A loop phenylalanine, directly followed in sequence by a glycine, is the signature residue of this site on the cell wall-active antibiotics response 4TMS protein YvqF from Mucilaginibacter. The pairing recurs in neighbouring loops, with glutamates on the strands alongside. Every structure and outcome described here is a computed prediction, and none has been measured in an assay.

Target sequence: MNNQATFVFTNDDYINTTTIFGGIKKNIISKDFRGGRVSNIFGATELDFTNADIAGVAVLDISQCFGEVKIAVPNDWWIESNTTQFFATVEDNRTNAMNAYDSKKILVLRGTSVFGVVEILSNL

Starting design, a 70-residue minibinder: NKKKENEELKERLLTGRKAVRSSTDRVAKKLEEEAKGDDDKAKLVKKIIDILYSLLDIFDKIVDRIIANL

Predicted starting complex, target first:
């Protein structure tokens, strides 16, 4: 396994990613992504969904303490952010995210972020 | 081999340290912006930011000790 801990070869529809004191990048290629868990403690987690797809609603549970979680998401996915934030921020910096206003592809972000950043991007 | 694995671990730790400091800088800027125009809140935010960077300094020392023992 290389140091990026890339799981691009997994076609699992559910992910569970834990980053502690480091950096991990995961490329999701599931065409029926159903959700997952992300735990990030003093680290950097990068998730690339640009080659993935969802049929409806997927939930991503994020638990973060210090650091950043970056998520590359296709512009036609609607992001619903239901995270609880303590001294933290969640930012959607995708270009043309308004193209997702009538989308049936919904990614729901849940969980808790403390002293950290969650950033949604068009590309990593 | 063990030498290659240690170099990969070092790179991951340094990546994480950089990301943690960068994200903390962004959080600190947001807190300062939210406290503009409120002297009592600005004083509290300054104390919180000092604590955040003190924790980062401890984290940096832990990372340094891990790298030194590779």
């Amino acid at each position: 396994m290389n140091n990026q801990a890339t799981f691009v070869f997994t076609n699992d529809d559910y992910i569970n990613t834990t980053t502690i004191f480091g950096g991990i990048k995961k490329n999701i290629i599931s065409k029926d992504f159903r959700g997952g868990r992300v735990s990030n403690i003093f680290g950097a987690t990068e998730l690339d969904f640009t080659n993935a797809d969802i049929a409806g609603v997927a939930v991503l549970d994020i638990s973060q303490c210090f650091g950043e979680v970056k998520i590359a998401v296709p512009n036609d996915w609607w992001i619903e952010s239901n995270t609880t934030q303590f001294f933290a921020t969640v930012e959607d910096n995708r270009t043309n995210a308004m193209n997702a206003y009538d989308s049936k592809k919904i990614l729901v972000l849940r969980g808790t972020s403390v002293f950290g950043v969650v950033e949604i991007l068009s590309n990593l | 081999n063990k030498k290659k694995e240690n170099e990969e671990l070092k790179e991951r730790l340094l990546t994480g340290r950089k990301a943690v400091r960068s994200s903390t800088d962004r959080v600190a800027k947001k807190l300062e912006e939210e406290a503009k125009g409120d002297d009592d809140k600005a004083k509290l935010v300054k104390k919180i930011i000092d604590i955040l960077y003190s924790l980062l300094d401890i984290f940096d020392k832990i990372v340094d000790r891990i790298i030194a023992n590779l």

The binder meets the target with two helices. On the first, Leu13 rests on target Phe21, Val20 on target Phe42 and Phe66, and Ser23 on target Gly67, while Arg26 forms salt bridges with target Glu91 and Glu119. From the second, Ile48, Leu52, Leu55 and Phe59 cover the target's phenylalanines. All substitutions are in the binder, and each round is made from and compared with the incumbent, the best design so far.

Round 1, Arg12Thr/Val20Phe/Phe59Ile, is a predicted loss. Binder position 12 gives up its backbone hydrogen bond with target Gly23, and Ile59 keeps target Phe21 but no longer reaches Phe42. The larger Phe20 finds only the partners valine already had. Binder Ser23 also loses its hydrogen bond to target Gly67, suggesting that the first helix sits differently.

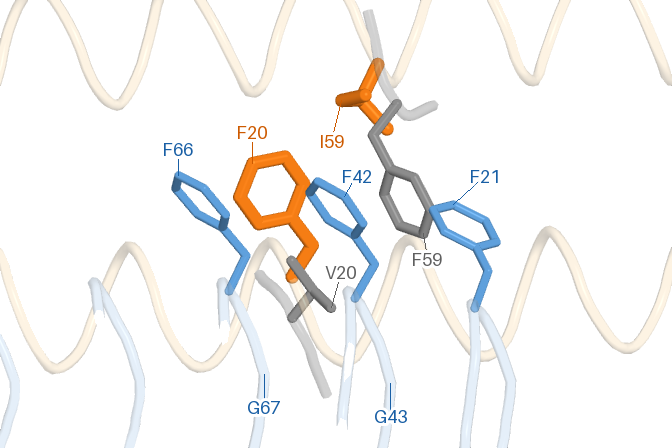
Val20Phe and Phe59Ile near target Phe21, Phe42 and Phe66, with old side chains gray, new ones orange and target residues blue. In every panel, a dashed line is a polar contact in that particular model; a bond that most other predictions lack is treated as absent in the text.

In round 2, Ala19Lys/Leu55Phe/Phe59Leu is predicted to be very harmful, and the binder has no reliable placement. In the incumbent, Ala19 lies against target Ala44 and Glu68, while Leu55 and Phe59 cover target rings. Lysine could in principle pair with the glutamate, but may be too long for this spot. Its effect cannot be separated from that of the second-helix changes.

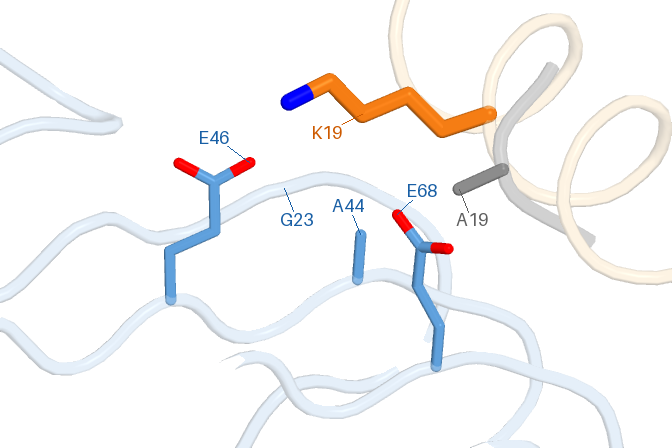
Ala19Lys beside target Ala44, Glu46 and Glu68.

Round 3 brings Ser23His/Arg26Leu/Leu56Tyr, which underperforms badly in silico. No dependable complex emerges, so the old contacts are the only guide. Histidine puts a ring where serine fits against the backbone of target Gly67, and leucine cannot replace arginine's salt bridges. Binder Leu56 has no consistent contact to lose.

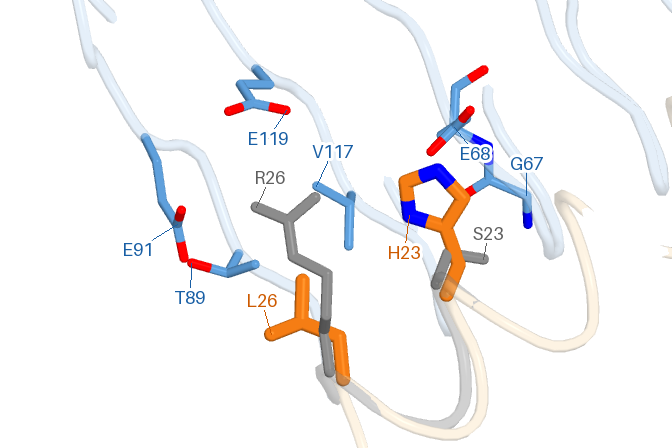
Ser23His and Arg26Leu, overlaid on the earlier design's pose, near target Gly67, Glu91 and Glu119.

Ala19Val/Ser23Val/Leu31Lys, in round 4, is a large predicted gain and becomes the incumbent. Binder Val23 trades serine's hydrogen bond for close contact with target Gly67, Glu68 and Gly116. Glycines leave the backbone exposed, and a compact nonpolar side chain plausibly suits that shallow surface. Binder Val19 settles on target Gly43, while Lys31 keeps contact with target Phe87 and adds a hydrogen bond to the backbone of Ala88 beside it. The binder's Ile49 and Leu52 now engage target Phe87 as well. The credit belongs to the three substitutions as a set.

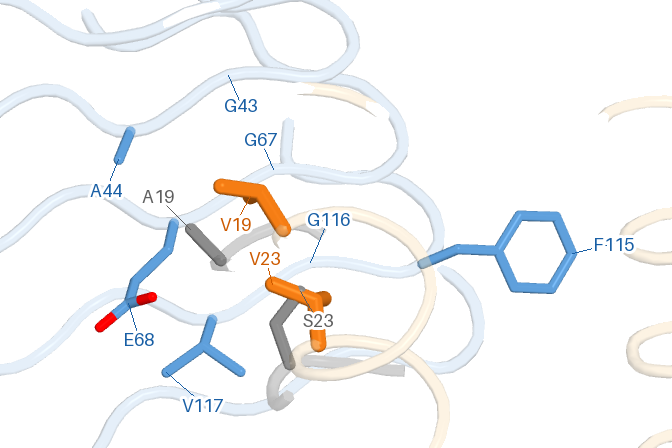
Ser23Val and Ala19Val against target Gly43, Ala44, Gly67 and Gly116.

Round 5, Leu13Ser/Val23Asn/Ile48Thr, is expected to hurt severely. The variant cannot be placed with confidence. Polar side chains replace the binder's nonpolar contacts with target Phe21, the Gly67 and Gly116 surface, and Phe87. Burying polar groups without partners is costly, so the interface probably suffers at both ends and in the middle.

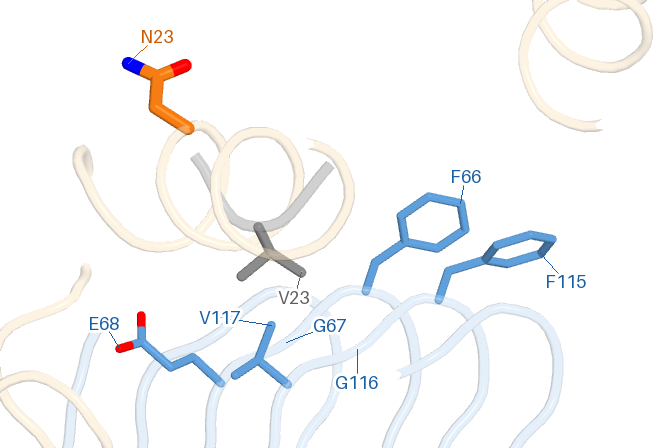
Val23Asn, overlaid on the earlier design's pose, near target Gly67, Glu68 and Gly116.

In round 6, Leu13Met/Val27Pro/Leu52Val is predicted to be highly damaging, leaving the binding geometry unresolved. Proline lacks the amide hydrogen a helix needs and may distort the binder where Val27 meets target Phe87 and Gly116. Shortening binder Leu52 could also withdraw it from target Phe66, Phe87 and Phe115.

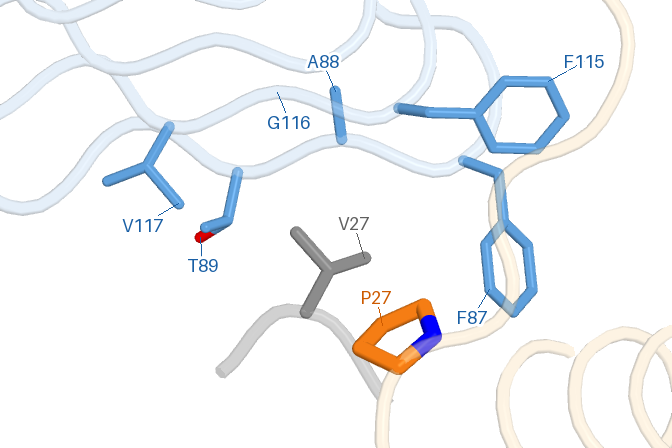
Val27Pro, overlaid on the earlier design's pose, near target Phe87, Phe115 and Gly116.

Round 7 tries Glu11Asn/Val23Ser/Thr24Val, which is predicted to be harmless but no improvement, so the incumbent stays. Binder Ser23 regains the hydrogen bond to target Gly67 while letting go of Glu68 and Gly116, and binder Val24 leans more fully on target Phe66. Binder position 11 leaves target Gln4, and other contacts come and go. The gains and losses appear to cancel.

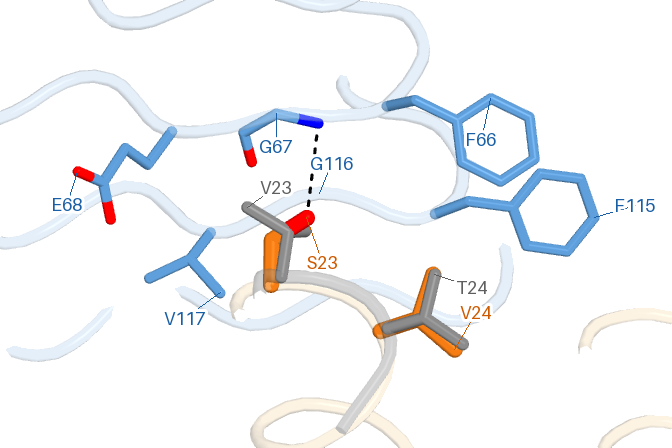
Val23Ser and Thr24Val beside target Phe66, Gly67 and Gly116.

With Thr24Met/Arg26Met/Phe59Trp, round 8 gives a large predicted loss and no trustworthy bound structure. Methionine retains much of arginine's length but offers no charge to target Glu91 and Glu119. Tryptophan may also crowd target Phe21 and Phe42, and binder Met24 adds bulk near target Phe66, so the salt bridges are only one candidate cause.

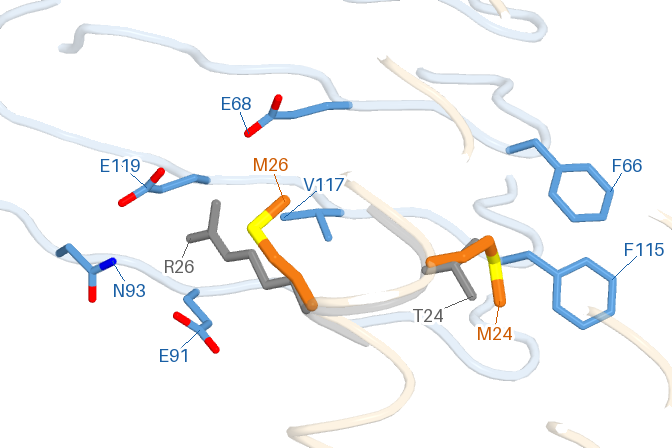
Arg26Met and Thr24Met near target Phe66, Glu91 and Glu119.

Round 9, Thr15Asn/Val23Tyr/Arg26Tyr, underperforms by a wide margin in silico. Its placement is uncertain, but tyrosine at binder position 23 seems too large to lie between the helix and the target's glycines. The positive charge at binder position 26 disappears again, and Asn15 may disturb threonine's contacts with target Gln4 and Gly22.

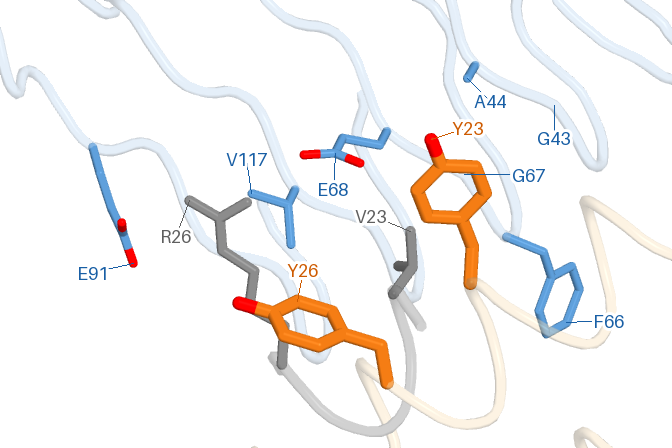
Val23Tyr and Arg26Tyr near target Gly67, Glu68, Glu91 and Val117.

Val23Leu/Val45Ala/Ile49Tyr, in round 10, is predicted to be strongly harmful, with no settled arrangement on the target. Leucine keeps binder position 23 nonpolar but reaches farther than valine, which may be enough to lift the helix. The other two substitutions reshape the binder's surface around target Phe87 and could equally be responsible.

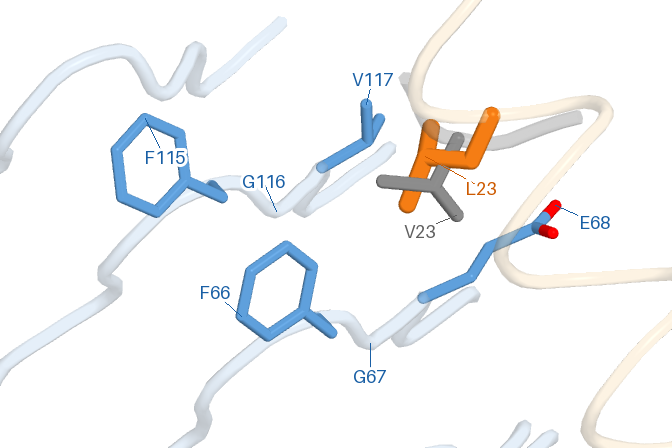
Val23Leu beside target Gly67, Glu68 and Gly116.

In round 11, Glu11Asn/Thr15Ile/Val20Ala is predicted to be tolerated, finishing about level with the incumbent without replacing it. Binder Ile15 keeps threonine's contacts with target Gln4 and Gly22, and Ala20 still reaches target Phe42 and Phe66. Binder Asn11 makes no lasting contact. Any cost may be offset by binder Leu56 meeting target Phe66 and binder Arg12 hydrogen bonding to the backbone of target Phe21.

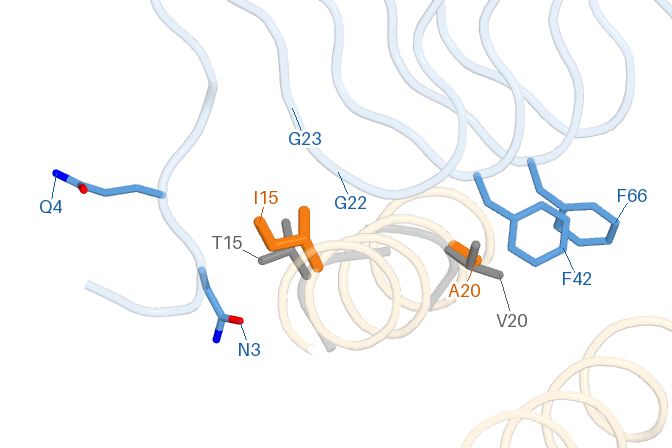
Thr15Ile and Val20Ala near target Gln4, Gly22, Phe42 and Phe66.

Round 12 brings Ala28Ser/Leu55Phe/Phe59Leu, which outperforms the incumbent in silico and is carried forward. Binder Leu55 has no steady partner in the outgoing incumbent, whereas Phe55 lies against target Phe42 and Phe66. Binder Leu59 keeps target Phe42 but releases Phe21, and binder Ser28 stays off the interface. Moving the aromatic ring one helical turn probably fits it better to the target's rings. The same pair of substitutions appears in round 2, which points to Ala19Lys or the earlier background as the difficulty there.

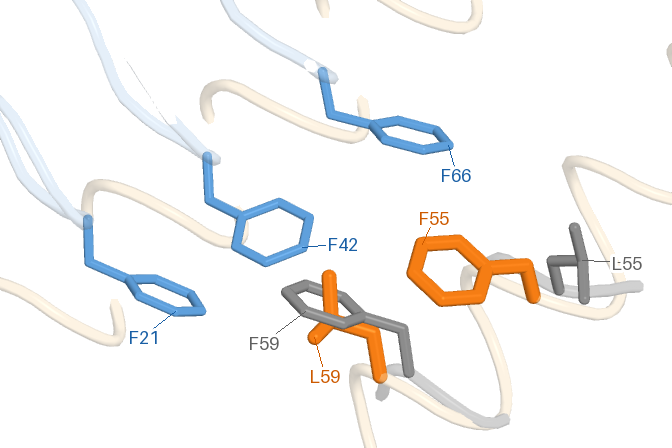
Phe59Leu and Leu55Phe against target Phe21, Phe42 and Phe66.

Round 13, Thr15Glu/Val20Ala/Asp38Asn, is expected neither to help nor to hurt, and is not kept. Binder Glu15 still touches target Gly22. The smaller Ala20 holds target Phe66 but loses Phe42, while binder Arg12 gains a hydrogen bond to the backbone of target Phe21. Position 38, in the binder's loop, has no regular target contact before or after.

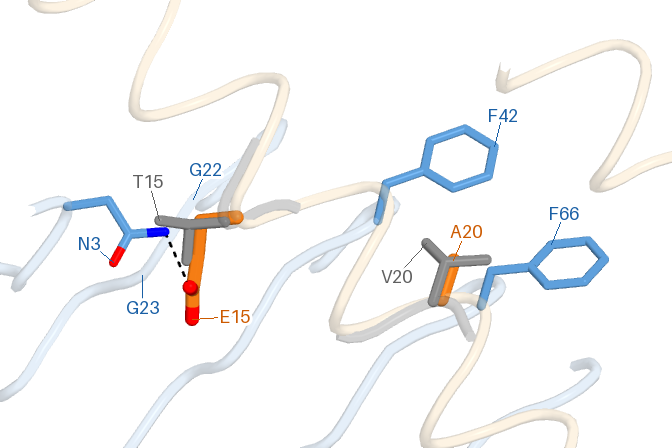
Thr15Glu and Val20Ala near target Gly22, Phe42 and Phe66.

Asp39Gly/Lys47Ala/Ile49Ser, in round 14, is predicted to be harmless, with no gain to displace the incumbent. Binder positions 39 and 47 do not engage the target in either form. Ser49 only grazes target Phe87, so isoleucine's contact seems dispensable, perhaps because binder Val27, Lys31, Ile48 and Leu52 still surround that ring.

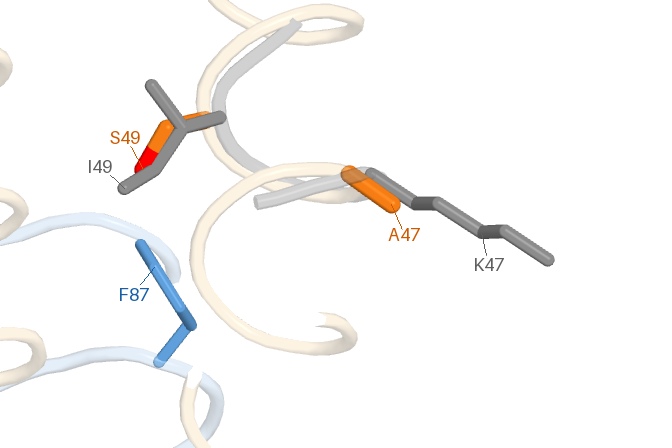
Ile49Ser and Lys47Ala shown with target Phe87.

In round 15, Glu11Thr/Val20Ala/Val23Ser is a large predicted loss, and no credible binding mode remains. Ala20 and Ser23 are each tolerated in earlier combinations, but together they may remove too much nonpolar surface from adjacent helical turns facing target Phe42, Phe66 and Gly67. Ser23 also lacks the Val24 that accompanies it in round 7. Binder Glu11 only skims target Gln4, though a role for its replacement cannot be excluded.

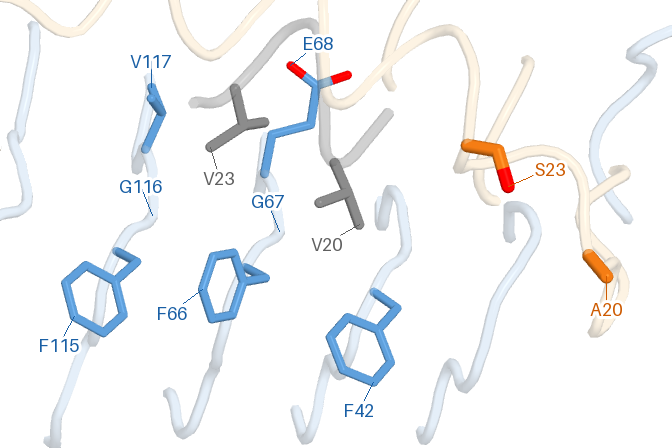
Val23Ser and Val20Ala, overlaid on the earlier design's pose, near target Phe42, Phe66 and Gly67.

Round 16, Gly16Met/Val27Tyr/Val63Trp, is predicted to be severely damaging. All three substitutions add bulk where the binder faces the target: position 16 near target Phe21, Gly22 and Phe42, position 27 at target Phe87 and Gly116, and position 63 at target Phe21. Crowding is a reasonable inference, although there is no reliable structure to confirm it.

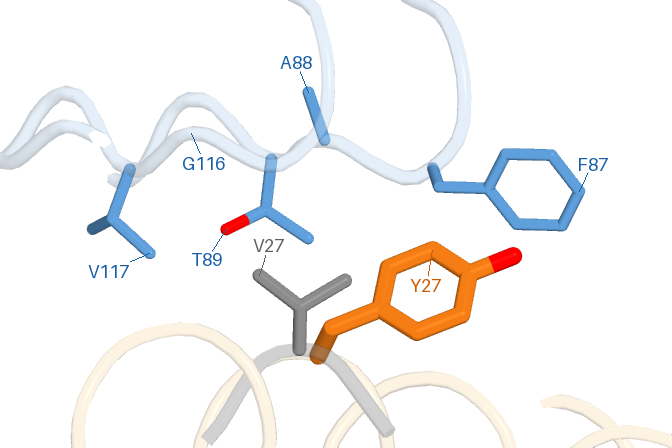
Val27Tyr near target Phe87, Thr89 and Gly116.

The best design overall comes from round 12. It carries Ala19Val/Ser23Val/Ala28Ser/Leu31Lys/Leu55Phe/Phe59Leu, far outperforms the start in silico, and has a confidently predicted interface.

Final sequence: NKKKENEELKERLLTGRKVVRSVTDRVSKKKEEEAKGDDDKAKLVKKIIDILYSFLDILDKIVDRIIANL

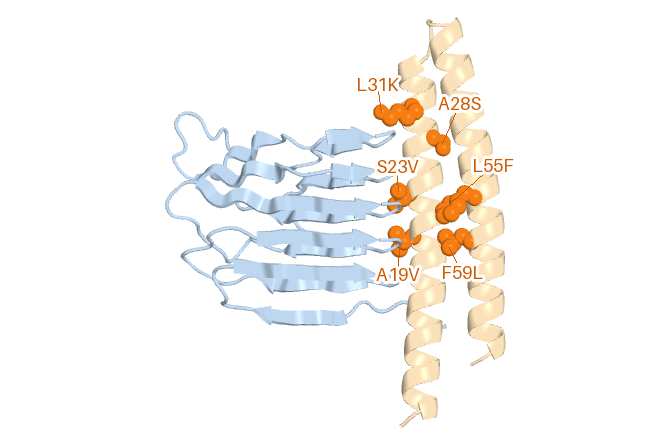
The whole final complex, with the target pale blue, the binder pale orange and side chains that differ from the start as orange spheres.

The predictions favor a binder that lays compact side chains on the target's glycines and surrounds its phenylalanines with nonpolar ones. On the first helix, that means valines at binder positions 19, 20, 23 and 27, with Val23 over target Gly67 and Gly116. Beside them, binder Arg26 supplies the charge for target Glu91 and Glu119, and binder Lys31 combines contact with target Phe87 and a hydrogen bond to the adjacent backbone. On the second helix, the favored pattern is Ile48 and Leu52 around target Phe87, an aromatic ring at position 55 against target Phe42 and Phe66, and leucine at 59. Binder Arg12, Leu13 and Val63 cover target Phe21.

Binder positions 15, 38, 39, 47 and 49 appear to leave room for variation. Because substitutions come in groups, the cautions are inferences: the predictions disfavor side chains larger than valine at binder position 23, proline or a bulky ring at 27, loss of the arginine at 26, several polar replacements across the nonpolar face, and shrinking positions 20 and 23 together.